Recognition of orotidine 5'-phosphate decarboxylase by a small designed protein

An exposed β-strand poses two chemical problems at once. Its backbone needs hydrogen-bond partners to replace water, and the nonpolar side chains around it need a complementary surface. The site considered here, on orotidine 5'-phosphate decarboxylase from Bacillota, is such a strand, with aromatic and aliphatic groups alongside and an aspartate near each end. The binder is a 65-residue miniprotein. All structures and effects described here come from a computational model and, though plausible, are untested by experiment.

Target sequence: MMKDLPIIALDFESKEKVNQFLDLFDESLFVKVGMELFYQEGPQLINEIKERGHDVFLDLKLHDIPNTVGKAMEGLAKLNVDLVNVHAAGGVKMMSEAIKGLRKHNQHTKIIAVTQLTSTTEDMYDTNKIYKPRLKRPF

Starting binder: DENKAILFIKIHASAKKNEDQAEAAVKLKREIKESDPNVEPMLMIEGKDKKPLKELYNIVIKLMQ

Predicted complex (target, then binder):
Amino acid sequence: MMKDLPIIALDFESKEKVNQFLDLFDESLFVKVGMELFYQEGPQLINEIKERGHDVFLDLKLHDIPNTVGKAMEGLAKLNVDLVNVHAAGGVKMMSEAIKGLRKHNQHTKIIAVTQLTSTTEDMYDTNKIYKPRLKRPF
Amino acid sequence: DENKAILFIKIHASAKKNEDQAEAAVKLKREIKESDPNVEPMLMIEGKDKKPLKELYNIVIKLMQ
């Protein structure tokens, strides 16, 4: 399932700064790549991080009409990331299309649904499951 | 396979109080895991400066062992 490692958010401005940070470690990490870094550096950054031996949470919180999210997930499935997410606010149909798209090329990447920045506990889903994260303490 | 909620416990690396934050976060994670089988707490470490970020990670890892 998911590793019990702390997730390190790679909130750096560039691939060079990411690499400088990762160079400080000689062990496998579980890291998060967000929207800013992904849109700046693209899939190649993900491949380089995976080649270093790390697990990757690609935190894009996809939220669009169901067909668009499904096609986006189909593309993301090819990146060999370990965890992806969508917004739960997008509804059941969007989340179903996300899972379907993801599974066209990938049976191992986990998917979670994120709620707003509130302290609400939600159900967790595996392969055909969506895990719902919270940003702070529960309740 | 039962449904569980993942709870991210976020802590922010700084030049100060990394040890205090790490202790509080690890303690909270353990308490939640012991008291609520439907929640899987996970730690998320944030920060923009690589040295404090590595320091906080190392402290957390040691405390989780």
């Amino acid at each position: 399932m998911m590793k019990d490692l702390p997730i390190i958010a790679l909130d750096f401005e560039s691939k060079e700064k990411v690499n400088q940070f990762l160079d400080l470690f000689d062990e496998s990490l579980f890291v998060k790549v967000g929207m800013e870094l992904f849109y700046q550096e693209g899939p190649q950054l993900i491949n380089e991080i995976k080649e270093r031996g790390h697990d990757v949470f690609l935190d894009l919180k996809l939220h669009d009409i169901p067909n668009t999210v499904g096609k986006a997930m189909e593309g993301l499935a090819k990146l060999n990331v370990d965890l992806v997410n969508v917004h739960a606010a997008g509804g059941v149909k969007m989340m179903s299309e996300a899972i379907k798209g993801l599974r066209k090329h990938n049976q191992h990447t986990k998917i979670i649904a994120v709620t707003q920045l509130t302290s609400t506990t939600e159900d967790m889903y595996d392969t055909n499951k969506i895990y719902k994260p919270r940003l702070k303490r529960p309740f | 396979d039962e449904n569980k909620a993942i709870l991210f416990i976020k802590i922010h690396a700084s030049a100060k109080k990394n040890e205090d934050q790490a202790e509080a976060a690890v303690k909270l994670k353990r308490e939640i895991k012991e008291s609520d089988p439907n929640v899987e707490p996970m730690l998320m470490i944030e920060g923009k400066d690589k040295k404090p970020l590595k320091e906080l990670y190392n402290i957390v890892i040691k405390l989780m062992q």

In the starting complex, Leu43 and Ile45 of the binder's second strand form backbone hydrogen bonds with target Ile7, and Ile45 also with target Ala9. On one side of this pairing, binder Phe8, Met42 and Met44 gather around target Ile7. On the other, the binder's second helix covers target Pro6, Ile8, Phe21, Leu24 and Phe25. Binder Lys29 forms a salt bridge with target Asp4.

Relative to the starting design, the first mutant, K4N, is predicted to bind about the same. Neither lysine nor asparagine at this binder loop position holds a steady contact with the target, which may be why the charge is dispensable. Binder Met42 gains a contact with target Phe30, without evident benefit, and the change is not kept.

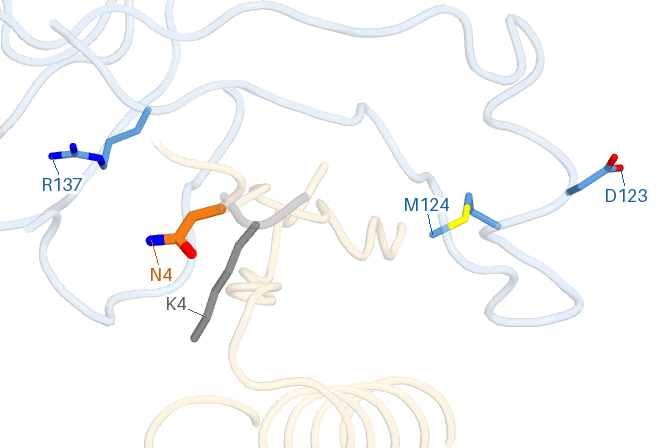
K4N near target Asp123, Met124 and Arg137, with the old side chain in gray, the new one in orange and target residues in blue. Throughout, dashed lines are the polar contacts of just the one model drawn; the discussion ignores those that don't recur across predictions.

Adding K48E to the binder is expected to leave binding much the same. The loop lysine only grazes target Asp11 and Phe12, and glutamate grazes Phe12 alone. The pose shifts, but these contacts seem too marginal for a charge reversal to matter. Lys48 stays.

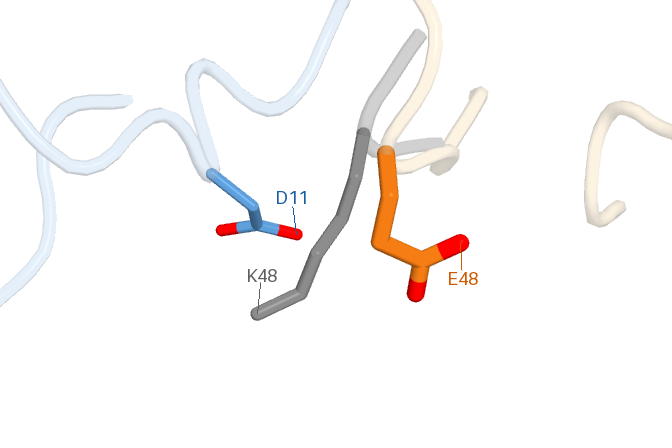
K48E beside target Asp11.

In mutant K54Q, predicted binding is preserved. Lys54, in the binder's second helix, donates a hydrogen bond to the backbone of target Leu24 and lies against Leu24 and Phe25. Glutamine also carries a donor on an aliphatic stem and reproduces these contacts in a shifted pose. The starting design stands.

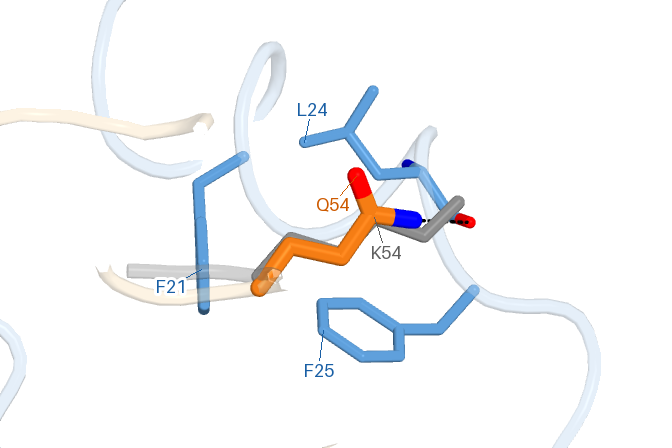
K54Q with target Phe21, Leu24 and Phe25.

As far as modelled binding goes, L28I is neutral. Neither isomer engages the target from this position in the binder's first helix. The pose moves and binder Met42 again reaches target Phe30, but the change is set aside.

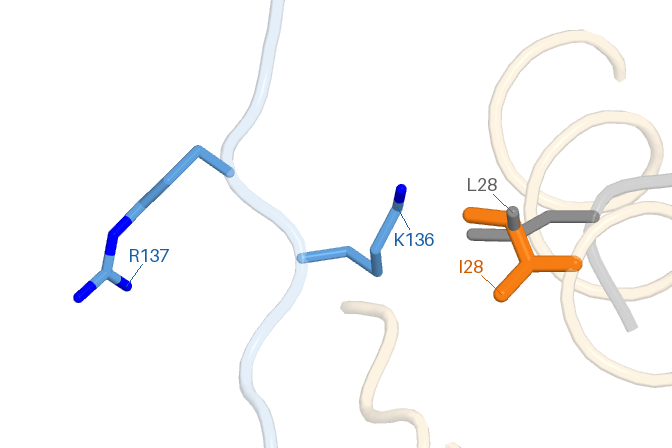
L28I with target Lys136 and Arg137.

Relative to the starting design, L7A is predicted to bind better. Neither leucine nor alanine at this position in the binder's first strand has a lasting target contact. The binder resettles and its Met42 meets target Phe30, although that contact also appears in neutral mutants and cannot alone explain the gain. Removing bulk may let the sheet seat more comfortably. This mutant becomes the best design so far.

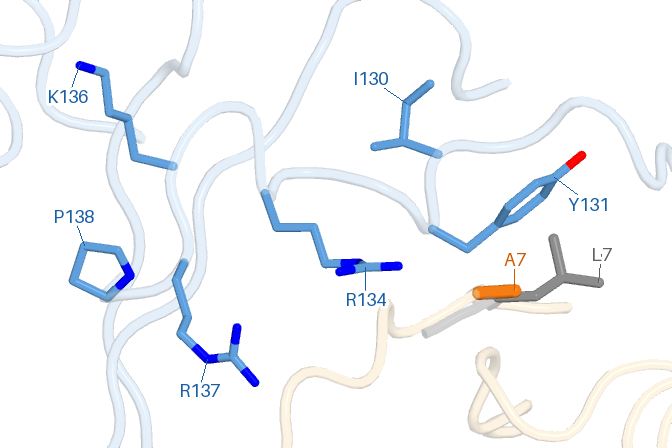
L7A with target Ile130, Tyr131, Arg134 and their neighbours.

Adding A5P to this design is expected to make binding weaker. The binder's loop alanine brushes target Pro133, whereas proline brushes target Met124. As the pose shifts, binder Phe8 loses target Phe57 and binder Met64 loses target Asp4, while binder Glu46 moves away from the like charge of target Asp11. Proline restricts the backbone and may misalign the strand that follows. Ala5 is retained.

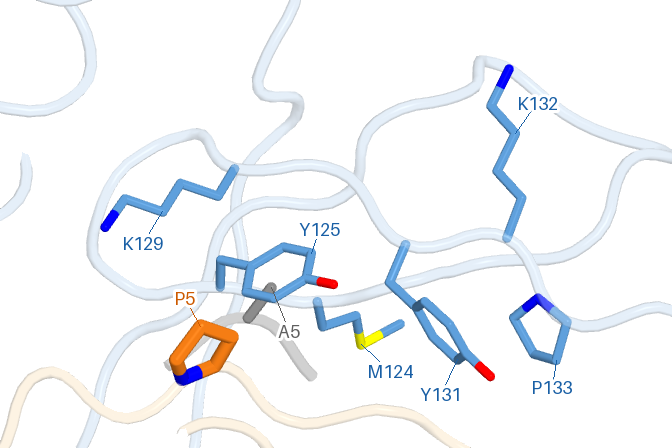
A5P with target residues including Met124, Tyr125 and Pro133.

Mutant L43I is expected to preserve binding. Like leucine, isoleucine in the binder's second strand rests against target Pro6 and maintains the backbone pairing with target Ile7. Either branching pattern appears to suit the nonpolar proline ring, and Leu43 remains.

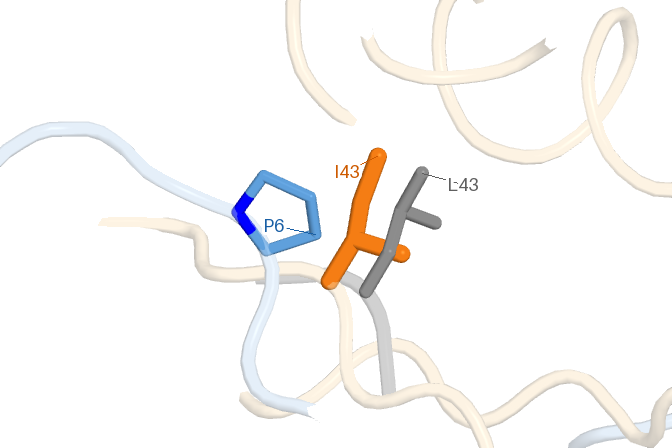
L43I beside target Pro6.

For predicted binding, E19R is beneficial. Neither residue makes a steady target contact from this site in the binder's first helix, so the contacts do not explain the result. Reversing the charge might act through the binder's own fold or through long-range electrostatics. E19R is carried forward with L7A.

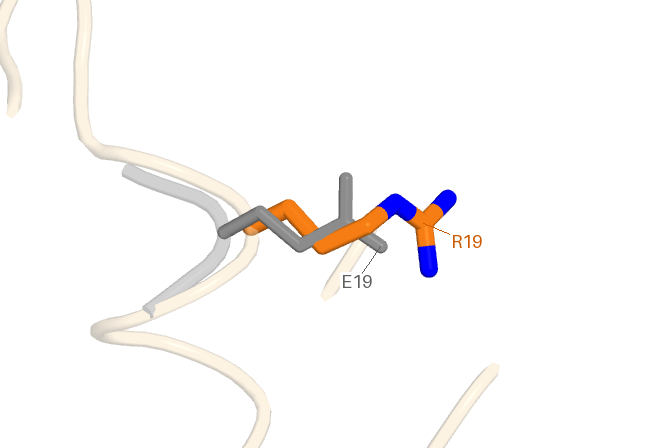
E19R, with no target residue close enough to be drawn.

Compared with the best design so far, E46T is predicted to bind about equally well. Glu46, in the binder's second strand, sits near the negative charge of target Asp11. Threonine removes that apposition but, in a shifted pose, only skims target Ala9 and Asp11. The repulsion may cost little to begin with, and the change is not adopted.

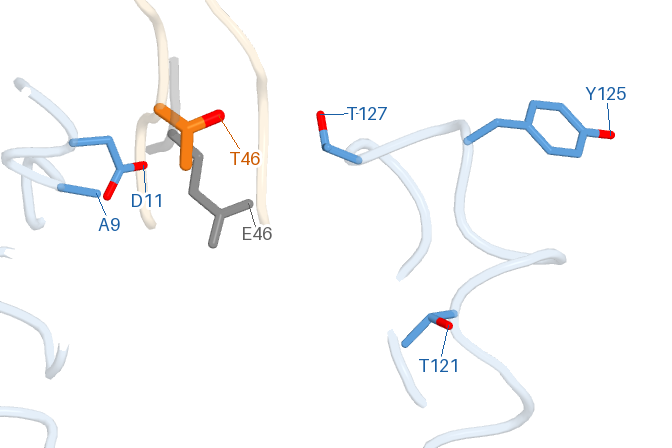
E46T with target Ala9, Asp11, Thr121, Tyr125 and Thr127.

Introducing K50P is expected to make little difference to binding. The lysine lies along target Phe21 and Leu24, and proline meets target Phe12 instead. One nonpolar contact plausibly compensates for another, and the position is early in the binder's second helix, where proline is usually easiest to accommodate. Lys50 is kept.

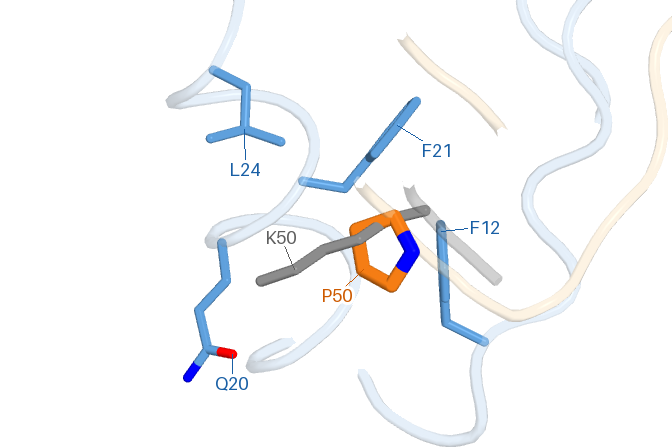
K50P with target Phe12, Gln20, Phe21 and Leu24.

In mutant I11Y, computed binding is greatly diminished. Neither side chain at this position in the binder's first strand steadily touches the target, yet the pose changes. Binder Ile45 moves from target Pro6 to Ile8, binder Glu46 reaches target Ala9, and binder Leu53 loses target Phe12. The large phenolic ring may disturb the binder's own packing. The change is rejected.

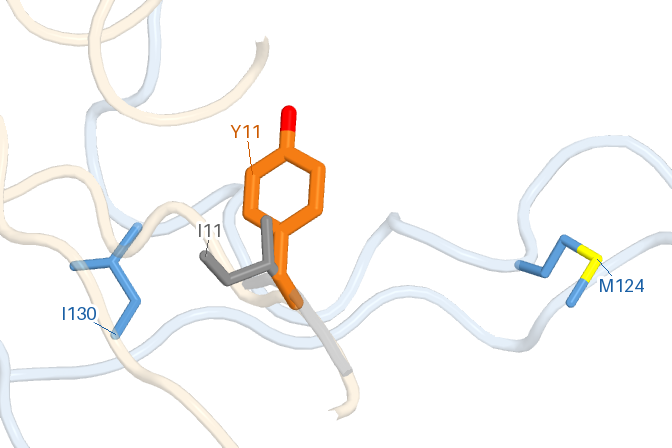
I11Y with target Met124 and Ile130.

As far as binding the target goes, L43K is predicted to be severely detrimental. Binder Leu43 covers target Pro6 and pairs with the backbone of target Ile7. With lysine, the binder cannot be placed reliably, so its new contacts are unknown. Since isoleucine is tolerated, the likely cause is the cost of burying a charge in a nonpolar seam. Leu43 stays.

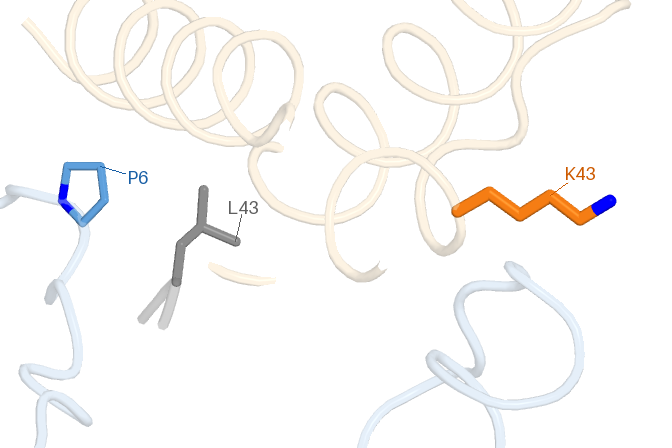
L43K, laid onto the earlier design's pose, beside target Pro6.

Relative to the best design so far, K17R is predicted to bind about the same. The pose shifts, but this binder loop residue keeps its positive charge and has no persistent target partner in either form. The change is not carried forward.

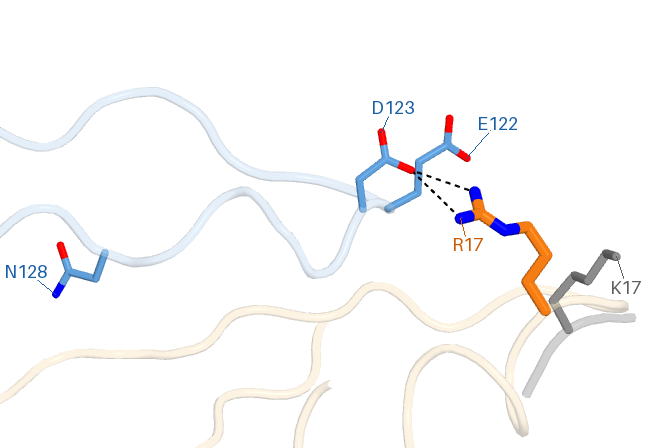
K17R with target Glu122, Asp123 and Asn128.

Adding K29Y is expected to weaken binding. From the binder's first helix, Lys29 forms the salt bridge with target Asp4, which the uncharged tyrosine scarcely reaches. Binder Lys33 takes over the bridge in a shifted pose, but binder Met42 loses target Met2, and binder Met64 loses target Asp4 and Pro6. The substitute ion pair seems to come at the expense of packing, and Lys29 is retained.

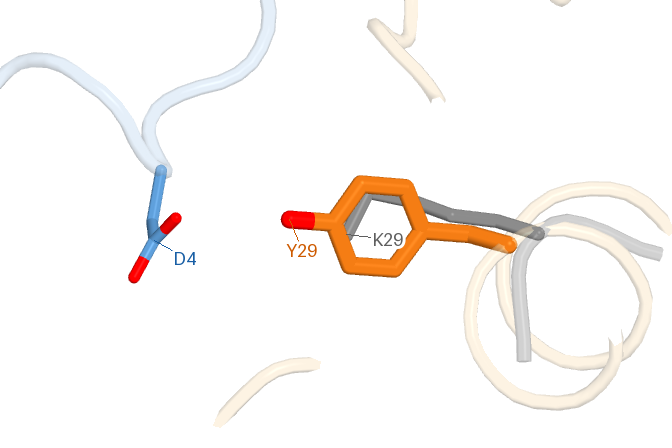
K29Y beside target Asp4.

With mutant M44L, modelled binding is maintained. Met44, in the binder's second strand, contacts target Ile7, Lys32 and Phe57. The shorter leucine keeps Ile7 and Lys32 as the pose adjusts, suggesting that reaching Phe57 from here is not essential. Met44 remains.

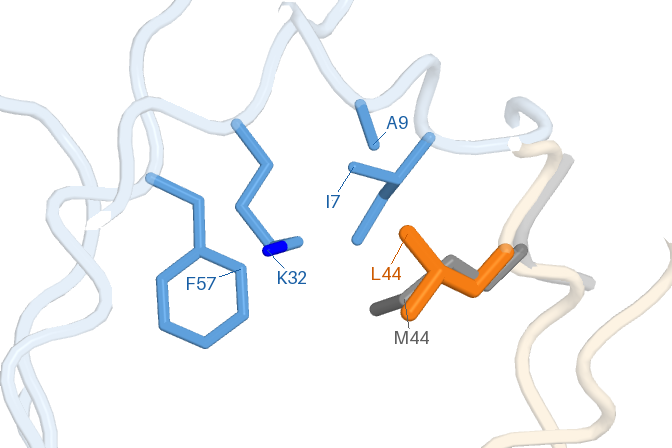
M44L with target Ile7, Ala9, Lys32 and Phe57.

For expected binding, K10L is detrimental. Neither residue holds a target contact from this position in the binder's first strand, but elsewhere binder Leu53 parts from target Phe12. The same loss accompanies I11Y, hinting that this contact matters, although how the effect is transmitted is unclear. The change is discarded.

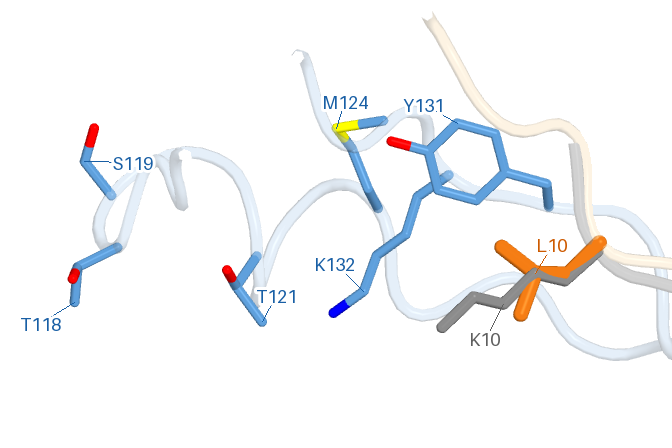
K10L with target residues including Thr118, Thr121, Met124 and Tyr131.

Relative to the best design so far, A25N is predicted to bind better. Neither alanine nor asparagine steadily engages the target from this site in the binder's first helix. The pose shifts, with binder Ile45 exchanging target Pro6 for Ile8 and binder Glu46 settling against target Ala9. I11Y produces these rearrangements too, so they are no guarantee of improvement, but here binder Leu53 keeps target Phe12. The change is kept.

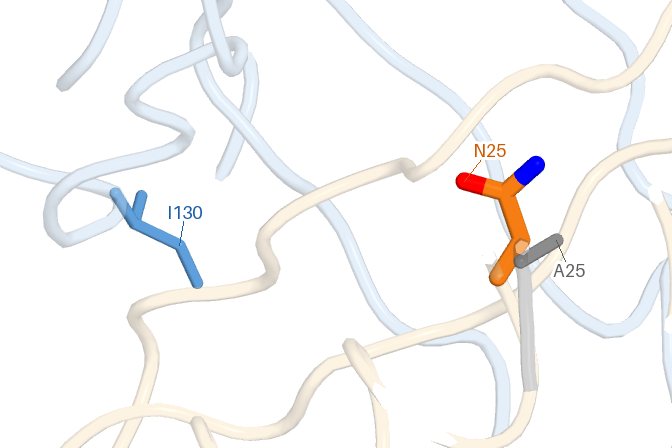
A25N with target Ile130.

The best design overall combines L7A, E19R and A25N. It is predicted to bind far better than the starting design, and its interface is modelled with confidence.

Final binder: DENKAIAFIKIHASAKKNRDQAEANVKLKREIKESDPNVEPMLMIEGKDKKPLKELYNIVIKLMQ

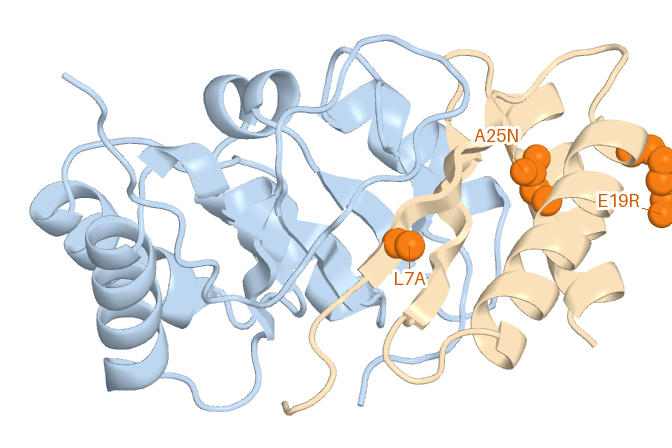
The final complex, with the target in pale blue, the binder in pale orange and the side chains that differ from the start as orange spheres.

The predictions favor a binder that pairs its backbone at positions 43 and 45 with target Ile7 and Ala9 and surrounds that pairing with nonpolar groups. Position 43 suits leucine or isoleucine against target Pro6. Binder Phe8, Met42 and Met44 cover the face around target Ile7, with leucine acceptable at 44. Binder Leu53 and Tyr57 cover target Ile8 and the nearby phenylalanines, while binder Val60, Ile61 and Met64 enclose target Pro6. At the rim, the favored residues are lysine at binder position 29, opposite target Asp4, and lysine or glutamine at 54, opposite the backbone of target Leu24.

The predictions disfavor lysine at binder position 43 and tyrosine at 11 most strongly, followed by proline at 5, leucine at 10 and tyrosine at 29. The computed gains come from binder Ala7, Arg19 and Asn25, none of which steadily touches the target. The model thus favors conserving the paired strand and its nonpolar cover while adjusting the surrounding residues, which may govern how the binder folds and sits.